Designing a minibinder against a Streptomyces anti-sigma factor antagonist

Target sequence (possibly a single domain of the protein): MGVKDMPGVLPDSGRSAHSYSENGSTVVSFRGEIDLATAPAVRLHIDAATALPGARLIVDLRPAEFIDCAALSVLCRASRRLRDRQGAMVLVCAWSWHLRLLQAAGLGDCFRVAASMEDAHVLVRE

Starting binder, 66 residues: MLRFKATPKGFLLVYNGKSVRISDEQVDEIEPFIAANFEEMAQGEITDEDFDSFPEVLQELVRQLQ

Predicted structure:
């Protein structure tokens, strides 16, 4: 008998990610620990936000307490899906250890990054 | 398994449920390994079976966490 005895058990997406619409874009905000265990829940939000042609996605990494390479892999998937659908993506990161992980993984040039939500809304429309 | 976590206060190396903070200098020395093994780390596939191939700084950190 499974610990979570519910049909179609899903990761707890409400604790790791939060999505909302703003200025014609979807914002997905990461919160808490985003790692191999929680990445599937975060990916559900990302897949929903990248489904439509021309989607504009802003990923707000500022509330995340931890991220790792599994989190970055979710973001790489989002980038590829949006490119294939004529969409756009911007990450919101303060110049913190989140950006250091991107650089260490060789992904420093793979994403457009803004330091604030205001800048991200400008950048995602470009 | 071996993981690196970015936090607001720095990088952590995580191994066997234990963690240690990594200095900027240590991150610089480990960066080529992280970049070369990104996909494997994203999938949780880096373990101590590859220990002899780790950069020396990373070997020392893993020993510290054993």

The starting binder lays its first strand along a target loop, pairing backbones between binder A6 and target I67, while binder R3 and K5 form salt bridges with target D35. F11, on the binder's second strand, rests against target W97, R100 and L101. From the binder's first helix, D28 and E31 pair with target R100, and F38 sits among target C69, L72, S73, C76, A105 and L107.

All structures and binding effects here are computed, and none has been measured. Substitutions are always in the binder, and each design is built on and compared with the incumbent, the best design so far.

1. K5H/G10L/F11W/F38M has a negative predicted effect. In the incumbent, K5 pairs with target D35, G10 grazes target W97, and both phenylalanines make largely hydrophobic contacts. Histidine is a less dependable cation than lysine, and the other substitutions reshape nonpolar surfaces. The model cannot place this variant reliably, so the cause stays open.

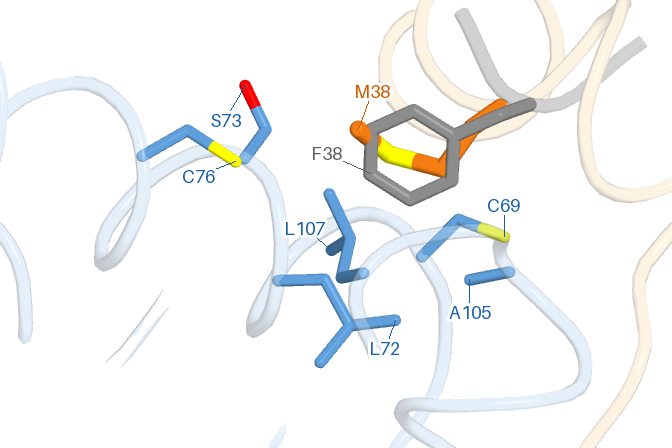
F38M is shown with target C69, L72, C76 and L107, with the old side chain in gray, the new one in orange and target residues in blue. In every panel, a dashed line is a polar contact in that particular model; the description keeps to bonds found in a majority of the models.

2. With A35S, the predicted effect is neutral. Serine keeps alanine's hydrogen bond to target A104, as expected for a bond between backbones. The incumbent stays.

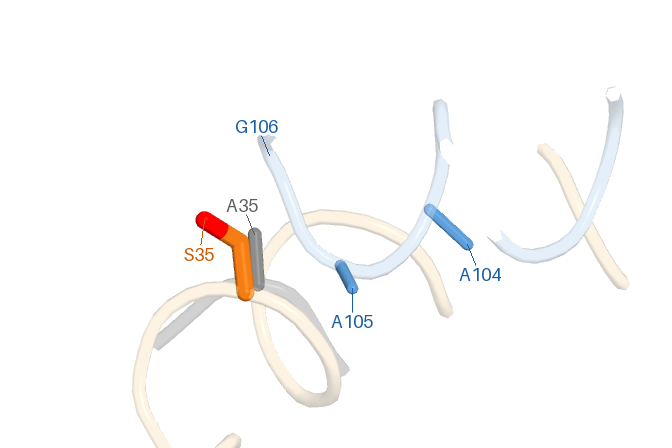
A35S is shown beside target A104, A105 and G106.

3. For K5L/V27A/A35I/F38H, the predicted effect is strongly negative. No trustworthy complex emerges, but the old contacts suggest several costs. Leucine cannot form a salt bridge with target D35, alanine offers less surface to target R100, and isoleucine adds bulk near target A104. Histidine also brings polarity to the mostly nonpolar patch that F38 covers.

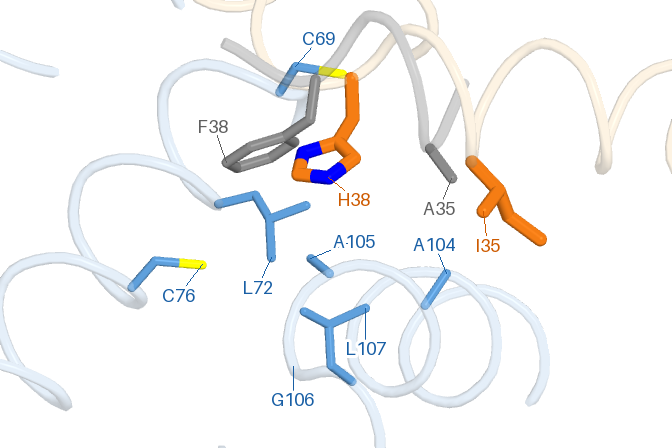
F38H and A35I are shown with target C69, L72, A104, A105 and L107.

4. F11R alone gives a negative predicted effect. The phenyl ring lies against target W97, R100 and L101, whereas arginine would put a positive charge near R100 and offer less hydrophobic surface. That explanation is an inference, since the variant's placement is uncertain, but the loss does belong to this one substitution.

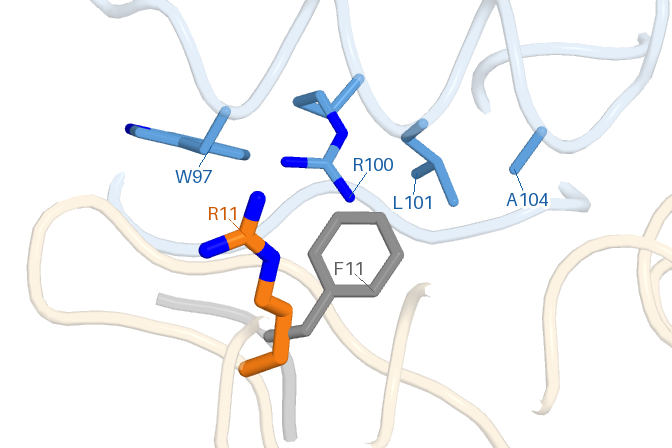
F11R is shown with target W97, R100, L101 and A104.

5. The predicted effect of F4Y/K5L/D24L is negative. F4 and D24 only brush the target in the incumbent, while K5 bridges to target D35 and leans on F66. Losing the lysine's charge is a plausible cost, but without a dependable model of the complex it cannot be separated from the other changes.

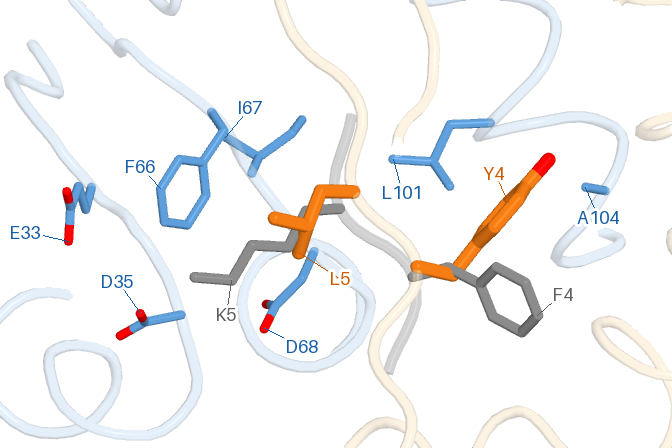
K5L and F4Y are shown near target D35, F66, I67 and D68.

6. P8R/K9E/D48E has a strongly positive predicted effect. P8 and K9 hardly engage the target. In their place, R8 hydrogen-bonds to the backbone of target R62, P63 and A64, pairs its own backbone with target E65, and lies against W95. Arginine suits such a loop because its guanidinium group can donate to several carbonyls, and replacing proline also frees a backbone NH.

E9 adds a hydrogen bond involving backbone with target W97, and binder A6 gains one with H98. Position 48 has no lasting target contact either way. The new loop network probably outweighs the loss of the R3 and K5 bridges to target D35, though no substitution is tested alone. This becomes the incumbent.

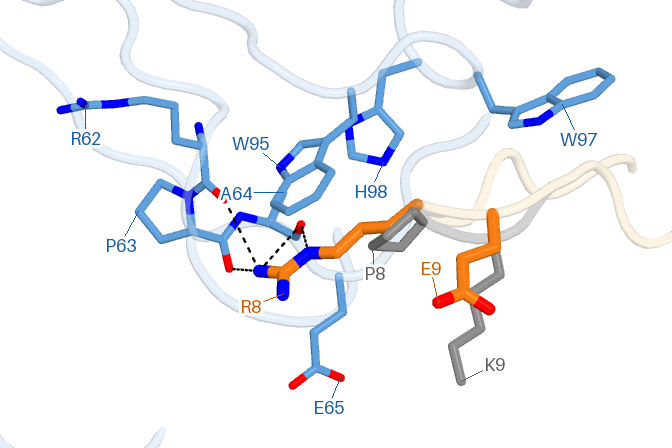
P8R and K9E are shown with target R62, P63, A64, E65, W95 and W97.

7. On this background, A35S has a neutral predicted effect. The backbone bond to target A104 persists, and binder K5 regains its bridge to target D35 without any clear benefit. The substitution is not kept.

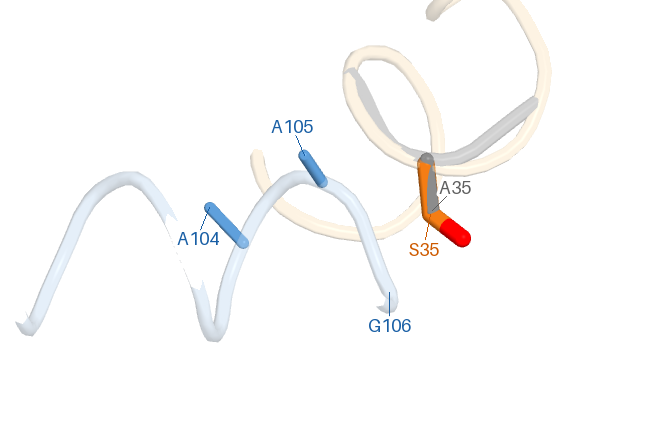
A35S is shown next to target A104, A105 and G106.

8. A6N/E9Y/G10F/Q43L produces a large negative predicted effect. N6 still pairs with target I67 and bonds to the backbone of W97 and H98, but Y9 loses the hydrogen bond to W97, and binder R8 lets go of target P63. F10 and L43 remain marginal contacts. The larger side chains around the binder's loop may disturb its fit.

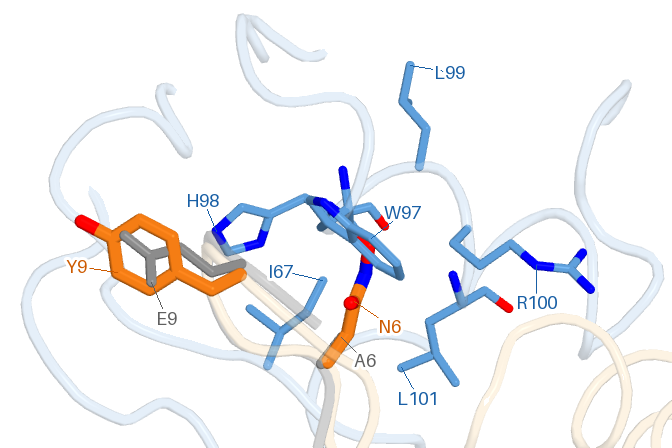
A6N and E9Y are shown with target I67, W97, H98 and L101.

9. With A6F/E9K/K18R, the predicted effect is strongly negative. F6 keeps the pairing with target I67 and reaches D68, but loses alanine's contacts with H98. K9 drops the bond to target W97, and position 18 stays off the interface. Although unchanged, binder R8 loses its bonds to target R62, P63 and A64, suggesting that a bulky ring at position 6 may displace the neighboring loop.

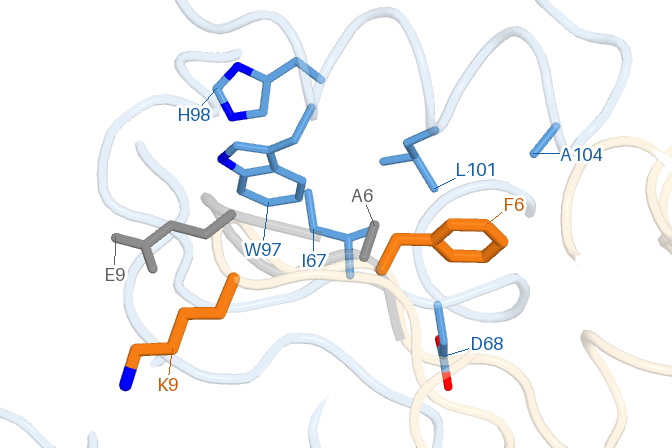
A6F and E9K are shown with target I67, D68, W97, H98 and L101.

10. G10A gives a positive predicted effect. Like glycine, alanine only grazes target W97, so direct contact does not explain the gain. Binder D24 picks up a salt bridge with target R100, and the methyl group may help by restricting backbone flexibility. A10 joins the incumbent.

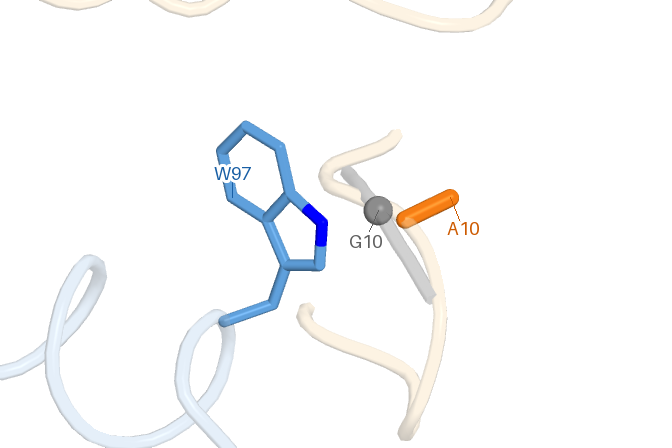
G10A is shown beside target W97.

11. The predicted effect of R8K/D28G/E31L/A42V is negative by a wide margin. K8 retains contact with target W95 but loses arginine's backbone bonds and its salt bridge to target E65, so charge alone seems insufficient here. G28 and L31 both give up salt bridges to target R100. V42 adds contact with target S73, which appears to be little compensation for losses at both polar sites.

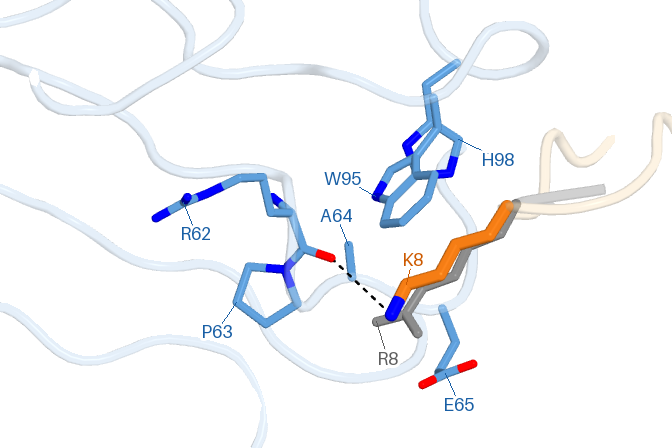
R8K is shown with target R62, P63, A64, E65 and W95.

12. For T7S/A35S/M41L/E49D, the predicted effect is positive. S7 and L41 keep their predecessors' contacts with target F66 and C69, respectively, and position 49 remains away from the target. A35 only skims the target in the incumbent, whereas S35 restores the backbone bond to A104 and rests on A105. Binder R3 and K5 also gain bridges to target E33. Since A35S alone is neutral on earlier backgrounds, the credit goes to the set, which is carried forward whole.

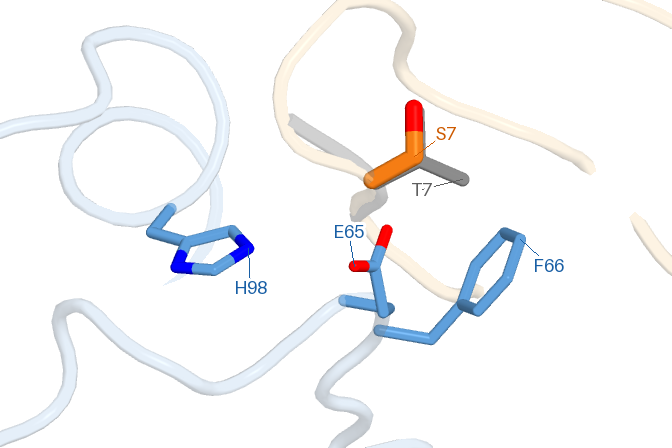
T7S is shown with target E65, F66 and H98.

13. A6S/E9K/S35A/A42P has a negative predicted effect. S6, K9 and A35 largely preserve the old contacts. P42, however, leaves target C69, as does binder L41, and binder F38 loses target S73 and C76. Proline lacks the NH needed for helical hydrogen bonding, so distortion of this end of the helix is a reasonable guess.

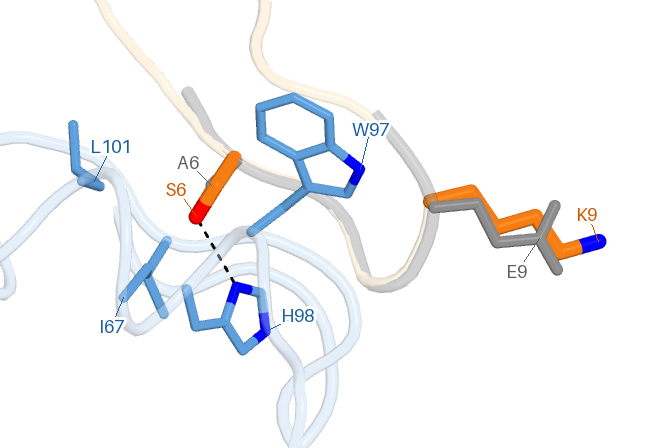
A6S and E9K are shown with target I67, W97, H98 and L101.

14. R8Q/F38M/A42W yields a negative predicted effect. Glutamine keeps much of the loop network but loses the bond to target P63 and, being uncharged, the bridge to E65. M38 still touches target C69, L72 and A105 but no longer S73, C76 or L107. W42 reaches S73 and C76 instead, apparently without making up for the losses.

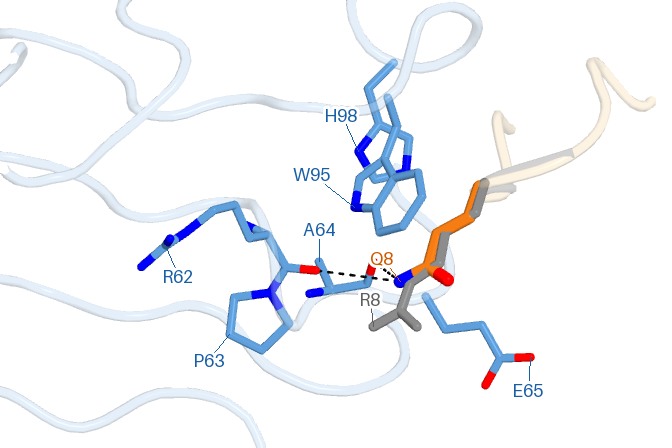
R8Q is shown with target R62, P63, A64, E65 and W95.

15. With F4L/A6Q/R8K comes a large negative predicted effect. L4 is as peripheral as F4, and Q6 trades the bond with target H98 for one to the backbone of L101. K8 keeps only glancing contacts, with none of arginine's hydrogen bonds. Binder E9 and F11 also lose their hold on target W97, suggesting that the whole loop sits less well.

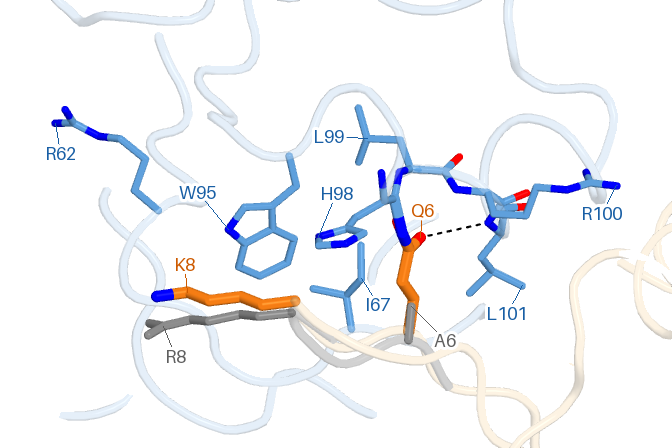
A6Q and R8K are shown with target R62, I67, W95, H98 and L101.

16. For R3M/S7A/E31P, the predicted effect is strongly negative. Methionine cannot replace R3's bridges to target E33 and D68, and alanine trims the side chain next to target F66. Proline removes a charge that pairs with target R100 and may kink the helix. These remain inferences because the variant has no reliable bound arrangement.

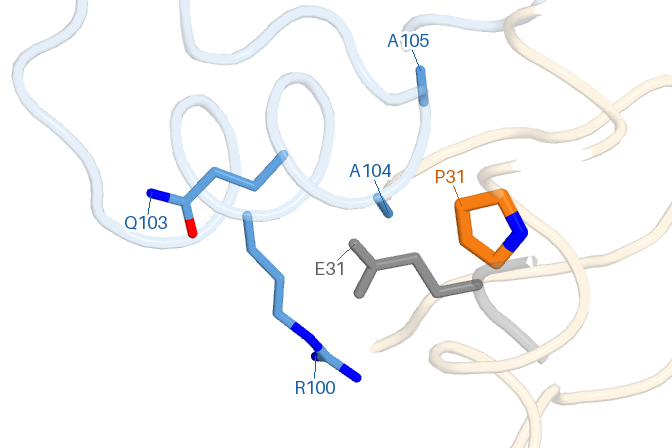
E31P is shown with target R100, Q103, A104 and A105.

The best design overall is design 12, carrying T7S/P8R/K9E/G10A/A35S/M41L/D48E/E49D. Its interface is confidently modelled, and it is predicted to bind far better than the starting design.

Final sequence: MLRFKASREAFLLVYNGKSVRISDEQVDEIEPFISANFEELAQGEITEDDFDSFPEVLQELVRQLQ

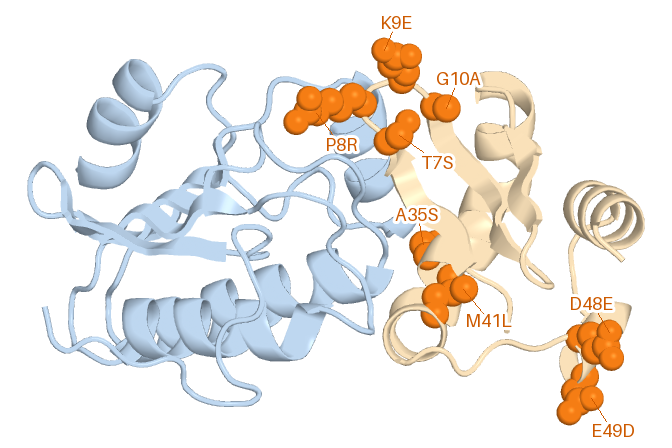
The whole final complex is shown with the target in pale blue, the binder in pale orange and side chains that differ from the start as orange spheres.

The predictions favor a binder strand paired with target I67, with a small residue at position 6 and arginine at position 8 to engage the backbone of target R62 through E65. Alanine is preferred to glycine at binder position 10. Aromatic rings at binder positions 11 and 38, both phenylalanine in the best design, cover the target's W97/L101 surface and C69/L72/L107 patch. Acidic binder residues at 24, 28 and 31 complement target R100, while basic ones at 3 and 5 face the acidic region around target E33 and D68.

The models argue against arginine at binder position 11. With less certainty, because these changes come only in combinations, they also disfavor replacing R8 or F38, enlarging A6, putting bulky residues at 10, removing the paired charges, and introducing proline into the helix that contacts the target.